Interviewer: The target is bacterial adenylate kinase: MSQPARFRTLLILGAPGSGKGTQGKVLGAIPRFHHLACGDVFRSLDTRTPLGQKFVEYSSRGELVPDDLTVQLWHANINQRVDGHVFKPEIDFLVLDGIPRNVEQAKLMEKDIEVLKVFHLSCPDRTELARRLRKRALKDNRFDDANEAVIQQRFATYEAETKPILDYYAGDRICQIDASQPPAKVLYDIIAGVMTLEAWRDIEKMRV

The starting nanobody, numbered sequentially like the target, is: EVQLVESGGGLVQAGGSLRLSCVASGILSTYEFQAWYRQPPGNERDWVATINRENTFYADSVKGRFTVSRDNAKNTLYLQMNSLEPEDTATYYCWDELLEIWGQGTLVTVSS

Predicted starting complex, target first:
Amino acid sequence: MSQPARFRTLLILGAPGSGKGTQGKVLGAIPRFHHLACGDVFRSLDTRTPLGQKFVEYSSRGELVPDDLTVQLWHANINQRVDGHVFKPEIDFLVLDGIPRNVEQAKLMEKDIEVLKVFHLSCPDRTELARRLRKRALKDNRFDDANEAVIQQRFATYEAETKPILDYYAGDRICQIDASQPPAKVLYDIIAGVMTLEAWRDIEKMRV
Amino acid sequence: EVQLVESGGGLVQAGGSLRLSCVASGILSTYEFQAWYRQPPGNERDWVATINRENTFYADSVKGRFTVSRDNAKNTLYLQMNSLEPEDTATYYCWDELLEIWGQGTLVTVSS
């Protein structure tokens, strides 16, 4: 059997305002880590391909994009990165942010990714998350993050669709990260979790 | 790469109306949030309105006067602005949450 190895993958999950995108970008800037956010897939989407045309059909009708199409688009994107030598599966960890976005996507991706750890950026205090969104709105020019009704809608969507992914993965793969901490301490805790992985220690041995 | 292009700005008298458009060069996911913002001259960018598949949201300063809407077949986001006031003078930008991109802006000037 000559099936390719699954990508060694770290997931970053968290409610809006938890800092998952920031942490993913910073981690991805470190050698041997490759960050891919859901938005990256859609920003580079070629609508002339058969997959791109299928996406257009759903989007133009205002319909939800099926989970299998989303995963196919992601899969095509990451394979282009492999072929272009931007992502090197033999030595890099894949850091995913915003995909899988629900349990069905997580199931569909099982044949392609080996999830080594899920970093759950936890901040149960929704007032603190809202405060953070307001502070980041000024820096990132995303001021709708400061509107209370928009914030509550985003929290509700996360709770209904994305948070259940934590129950899909075995508990020993879940790393709870206190996201109420300063960003540097959050990153420190994430990196500490990475360094406990056998796959990380294997990569370190190859460094000579 | 996907770009957002705003249009429809211009000079209008107080009490007048304008309709702004934001056209994507790529594909917008109608499931995610899109928004209108504005930047008054010499001030910071302020939130105006947000839309997703099911809901619309408005800043208090524009409720009842502005309406955000979307034409999915045309990949176009709209802002209908009625009962314009001089305080509405600003450069108006659209934003897409999924793509995390801004448009270039369109200037609205409301004269008294």

Designer: Every structure and outcome here is computed, and none is confirmed by experiment.

Interviewer: What do Phe33Met in CDR1 and Phe57Trp in CDR2 do?

Designer: Phe33 packs against the target's Val150, Gln153 and Arg154, and Phe57 against its Ala149 and Val150. Predicted affinity increases, making this the working design. Methionine keeps the same partners, while tryptophan adds target Gln153. The larger ring may cover that helix better, though neither change is isolated.

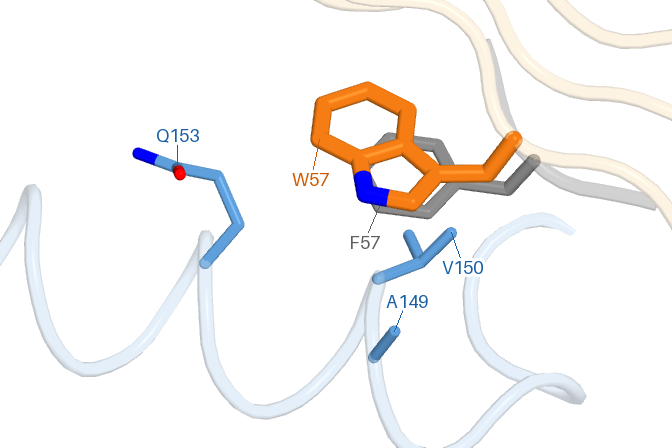
Phe57Trp beside target Ala149, Val150 and Gln153, with the old side chain gray, the new orange and target residues blue. Dashes in these pictures mark polar contacts in a single prediction; some don't hold up in repeat predictions, and the text doesn't count them.

Interviewer: How about Leu28Thr with Leu99Asn, in CDR3?

Designer: Leu28 makes a backbone hydrogen bond with target Ser59. Leu99 makes one with target Arg43 and packs against it and Phe42. Predicted binding is sharply reduced, and no reliable complex emerges. Polar asparagine may suit that aromatic neighbor poorly.

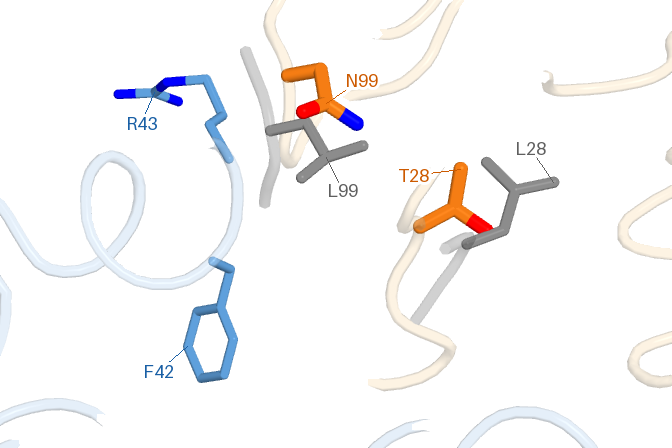
Leu99Asn and Leu28Thr, with target Phe42 and Arg43.

Interviewer: And Tyr31Arg, Tyr58Arg and Glu100Asp together?

Designer: Tyr31 rests on target Leu64 and Arg101, Tyr58 has no consistent partner, and Glu100 grazes target Arg43. Predicted binding is improved, so all three join the working design. Arg31 keeps target Leu64, hydrogen-bonds to Val65's backbone and forms a salt bridge with Asp67. That plausibly explains the gain, since the other two make only glancing contact.

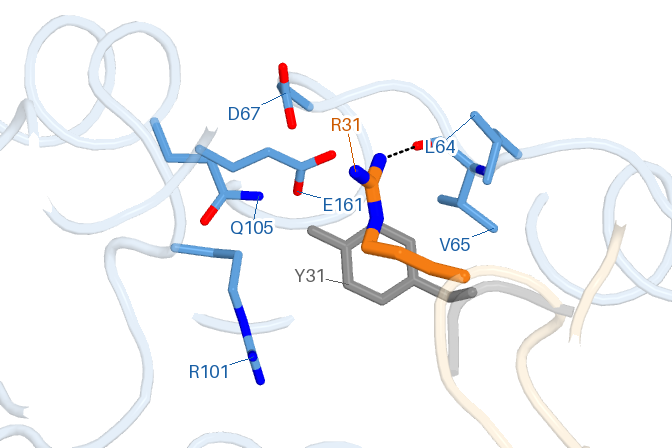
Tyr31Arg among target Leu64, Val65, Asp67 and Arg101.

Interviewer: What happens with Thr30Asp, Arg58Gly and Leu99Tyr?

Designer: Thr30 touches target Gly62 and hydrogen-bonds to Glu63's backbone, Arg58 brushes target Ala146, and Leu99 sits on target Phe42 and Arg43. Predicted affinity decreases steeply, leaving the binder's placement uncertain. Aspartate might repel target Glu63, or tyrosine might crowd the leucine's site.

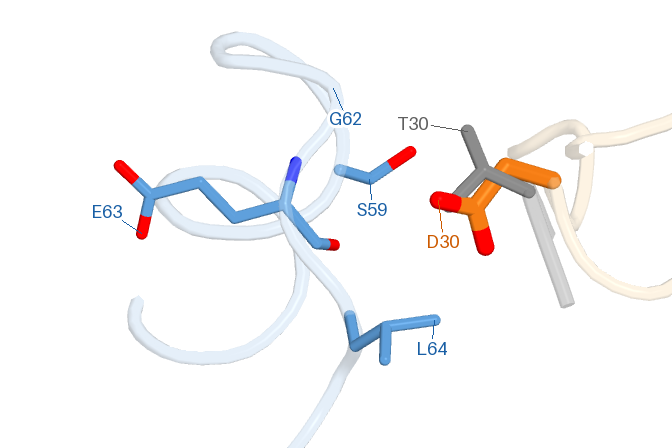
Thr30Asp near target Gly62 and Glu63.

Interviewer: Take Arg31Ile, Trp57Phe and Leu98Ala.

Designer: Arg31 holds its salt bridge to target Asp67, Trp57 covers target Val150 and Gln153, and Leu98 lies against target Cys38 and Phe42. There is a large decrease in predicted affinity, without a trustworthy structure. Removing a charge and shrinking two hydrophobic side chains could weaken three patches at once.

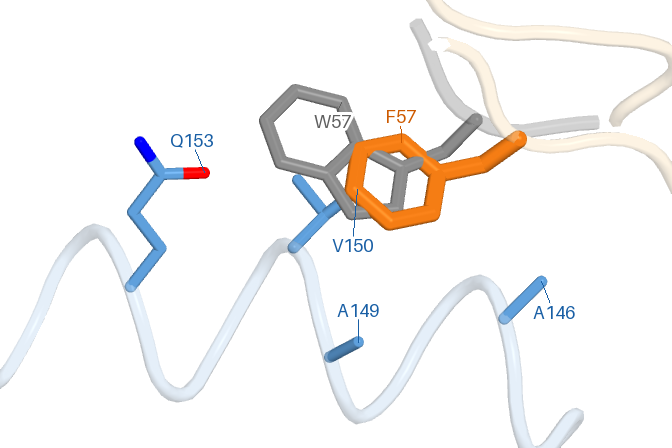
Trp57Phe beside target Ala149, Val150 and Gln153.

Interviewer: What about Leu28Ile, Arg53Ser and Leu98Ser?

Designer: On the target, Leu28 bonds to Ser59, Arg53 leans on Leu64, and Leu98 meets Cys38 and Phe42. Predicted binding is greatly reduced, again with no dependable arrangement. Small, polar serines probably cannot replace that nonpolar packing.

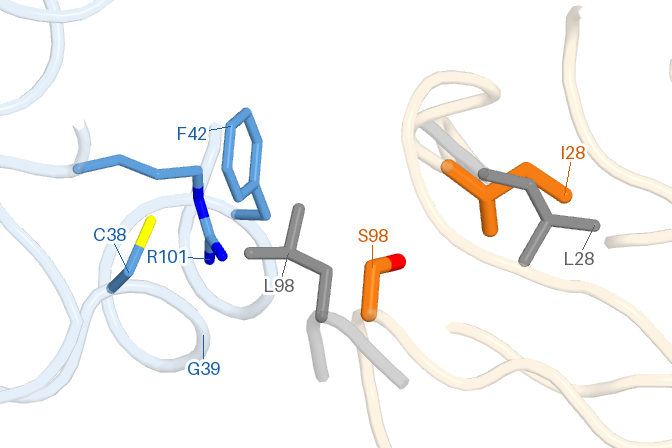
Leu98Ser and Leu28Ile, with target Cys38 and Phe42.

Interviewer: Suppose the mutant carries Thr30Asn, Arg31Ser and Ile101Leu.

Designer: Thr30 and Arg31 grip the target's Gly62 to Asp67 stretch, while Ile101 skims its Arg43. Predicted binding is essentially unchanged, and the working design stays. Ser31 retains only target Leu64, but Asn30 hydrogen-bonds to target Ser59 and Leu101 packs against target Arg43, perhaps offsetting the lost salt bridge.

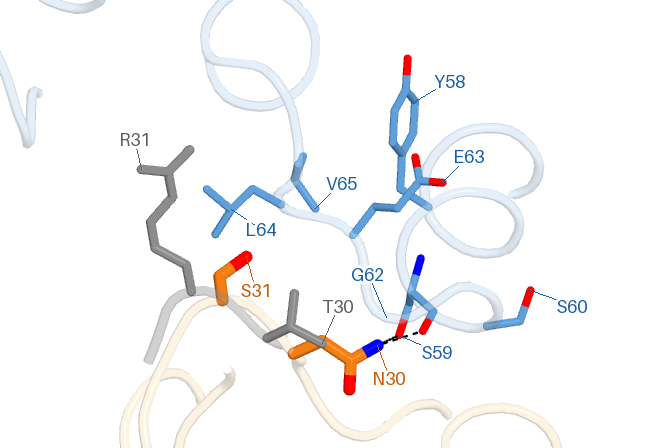
Thr30Asn and Arg31Ser along target Ser59, Gly62 and Leu64.

Interviewer: And Glu32Asp alone?

Designer: Glu32 forms a salt bridge with target Arg101. Predicted affinity increases, and Asp32 enters the working design. The bridge persists, and binder Asp60 now lies near the like-charged target Asp145, so the contacts don't explain the gain. A shorter side chain may hold the bridge with less flexibility to lose.

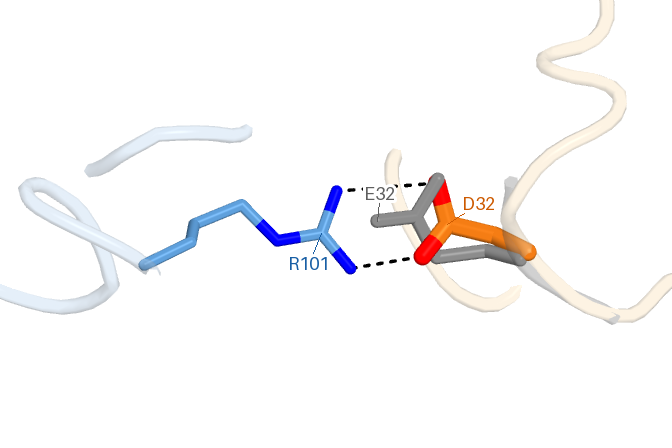
Glu32Asp beside target Arg101.

Interviewer: How does Met33Phe with Ile101Leu fare?

Designer: Met33 contacts target Val150, Gln153 and Arg154, and Ile101 just reaches target Arg43. This mutant's predicted binding is reduced. Phe33 keeps those partners, Leu101 has no stable one, and binder Leu98 loses target Cys38. Flexible methionine may fit the helix better, but either change could be responsible.

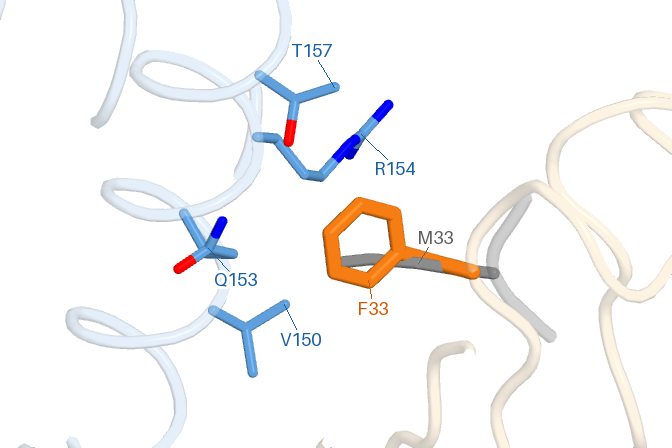
Met33Phe against target Val150, Gln153 and Arg154.

Interviewer: Consider Ile27Val, Thr50Trp and Leu98Ser.

Designer: Ile27 nestles against target Thr47, Phe55 and Val56, Thr50 against target Val150, and Leu98 against target Cys38 and Phe42. Predicted affinity decreases drastically, and no convincing complex forms. Tryptophan may be too bulky there. Every mutant that shrinks Leu98 also fares this way, though always alongside other changes.

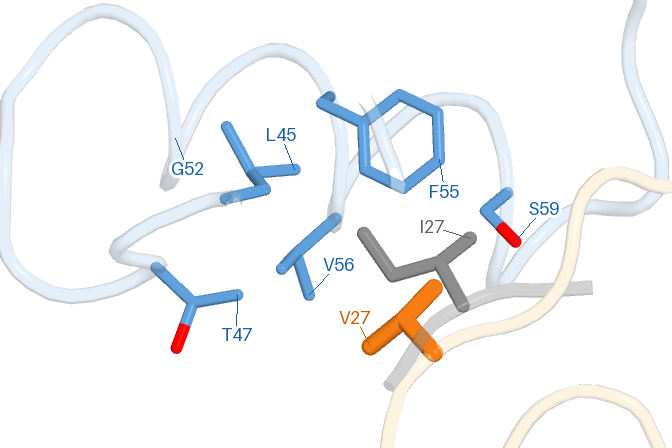
Ile27Val near target Thr47, Phe55 and Val56.

Interviewer: What does Thr30Val do by itself?

Designer: Thr30 touches target Gly62 and hydrogen-bonds to Glu63's backbone. Predicted affinity holds about level, so threonine stays. Valine packs against target Gly62, Glu63 and Leu64, and binder Asp46 picks up target Lys139. Similar shape and extra packing seem to compensate for the missing hydroxyl.

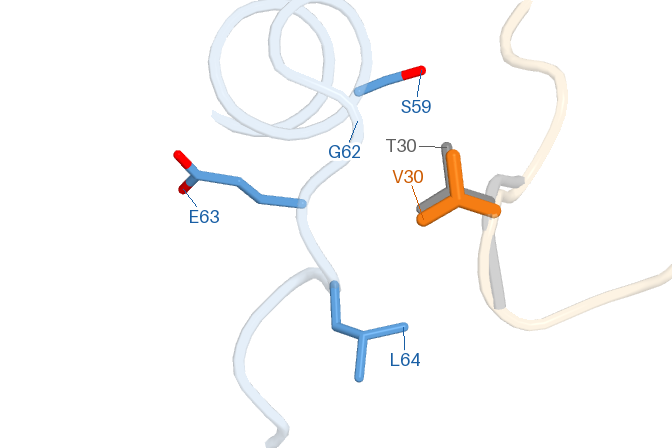
Thr30Val beside target Gly62, Glu63 and Leu64.

Interviewer: And Thr30Val combined with Arg31Lys and Trp57Phe?

Designer: Thr30 sits at target Gly62 and Glu63. In the working design, Arg31 now bridges target Asp67 and Glu161, despite the nearby positive Arg101, and Trp57 covers target Val150 and Gln153. Predicted binding is strongly reduced. Lys31 bridges only target Glu161, and binder Asp60 leaves target Asp144, though Phe57 keeps its helix contacts. Since Val30 alone is tolerated, lysine, phenylalanine or the combination is the likely cause.

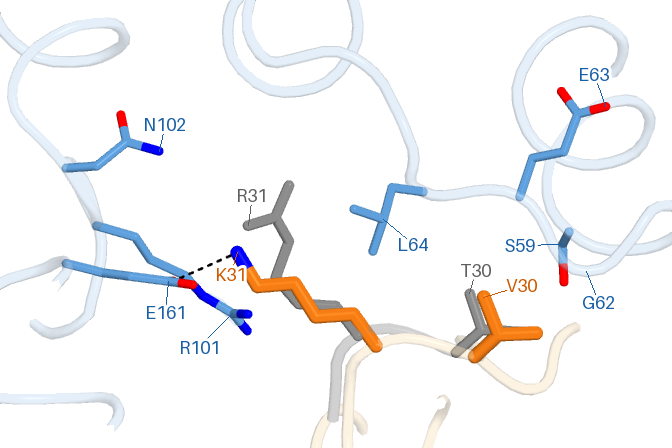
Arg31Lys and Thr30Val, with target Gly62, Leu64, Arg101 and Glu161.

Interviewer: What comes of Arg31Gly with Arg58Tyr?

Designer: Arg31 pairs with both those target acids and packs on Leu64, while Arg58 grazes target Ala146. Predicted affinity decreases. Tyr58 makes the same faint contact, but Gly31 hardly reaches target Leu64, so losing that side chain without compensation probably matters more.

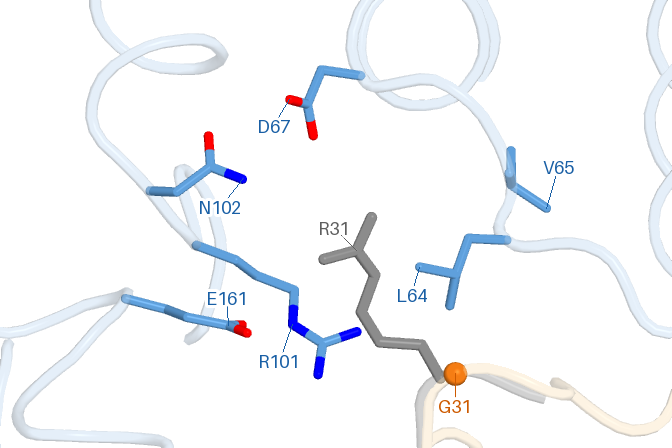
Arg31Gly near target Leu64, Asp67 and Glu161.

Interviewer: How about Thr30Ser and Leu99Thr?

Designer: Thr30 engages target Gly62 and Glu63, and Leu99 target Phe42 and Arg43. Here predicted binding is reduced. Both replacements keep their partners and hydrogen bonds, so the cause is unclear. Smaller side chains may pack less fully, and binder Asp60 loses target Asp144.

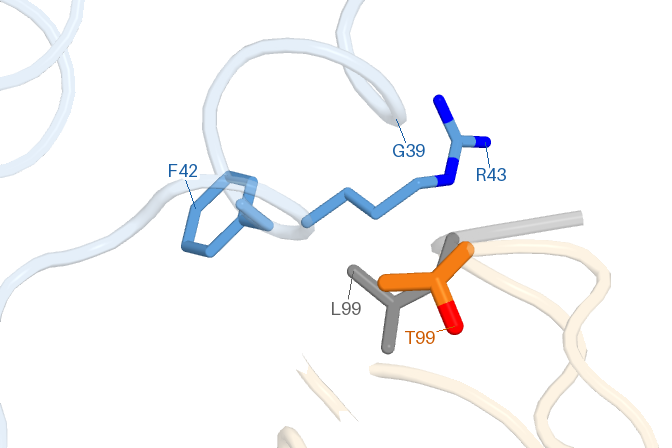
Leu99Thr beside target Phe42 and Arg43.

Interviewer: And Leu28Tyr, Arg31His and Asp32Asn?

Designer: On the target, Leu28 now only brushes Ser59, Arg31 bridges Asp67 and Glu161, and Asp32 bridges Arg101. The decrease in predicted affinity is large. Tyr28 gains a backbone hydrogen bond with target Ser59, and His31 bonds to the backbone of target Glu63 and Leu64, but Asn32 has no lasting partner. Losing the salt bridges at both positions likely outweighs these additions.

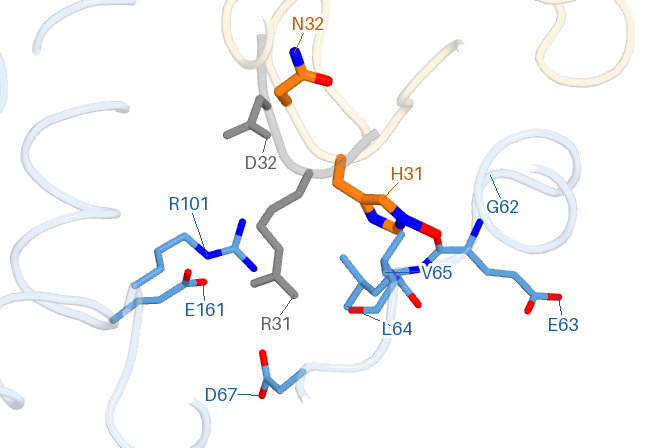
Arg31His and Asp32Asn, with target Glu63, Leu64, Asp67 and Arg101.

Interviewer: Which design is best overall?

Designer: The one carrying Tyr31Arg, Glu32Asp, Phe33Met, Phe57Trp, Tyr58Arg and Glu100Asp. Its predicted binding is greatly improved over the start, with a confidently modelled interface: EVQLVESGGGLVQAGGSLRLSCVASGILSTRDMQAWYRQPPGNERDWVATINRENTWRADSVKGRFTVSRDNAKNTLYLQMNSLEPEDTATYYCWDELLDIWGQGTLVTVSS

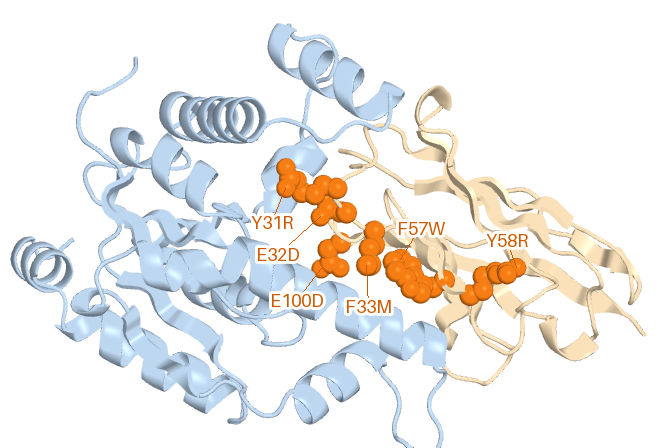
The final complex, with the target pale blue, the binder pale orange and changed side chains as orange spheres.

Interviewer: So what does this target want from a binder?

Designer: The predictions favor complementary charges: Arg31 for target Asp67 and Glu161, Asp32 for target Arg101, and Glu97, never varied, for target Arg154. They also favor hydrophobic cover, with Met33 and Trp57 around target Val150, Leu98 and Leu99 on target Phe42, and Ile27 on target Phe55. Position 30 accepts threonine or valine.

They disfavor shrinking the CDR3 leucines or Trp57, neutralizing Asp32, and replacing Arg31 without compensating contacts. Most of this comes from combined changes, so the preference for aspartate over glutamate at 32 is the best isolated.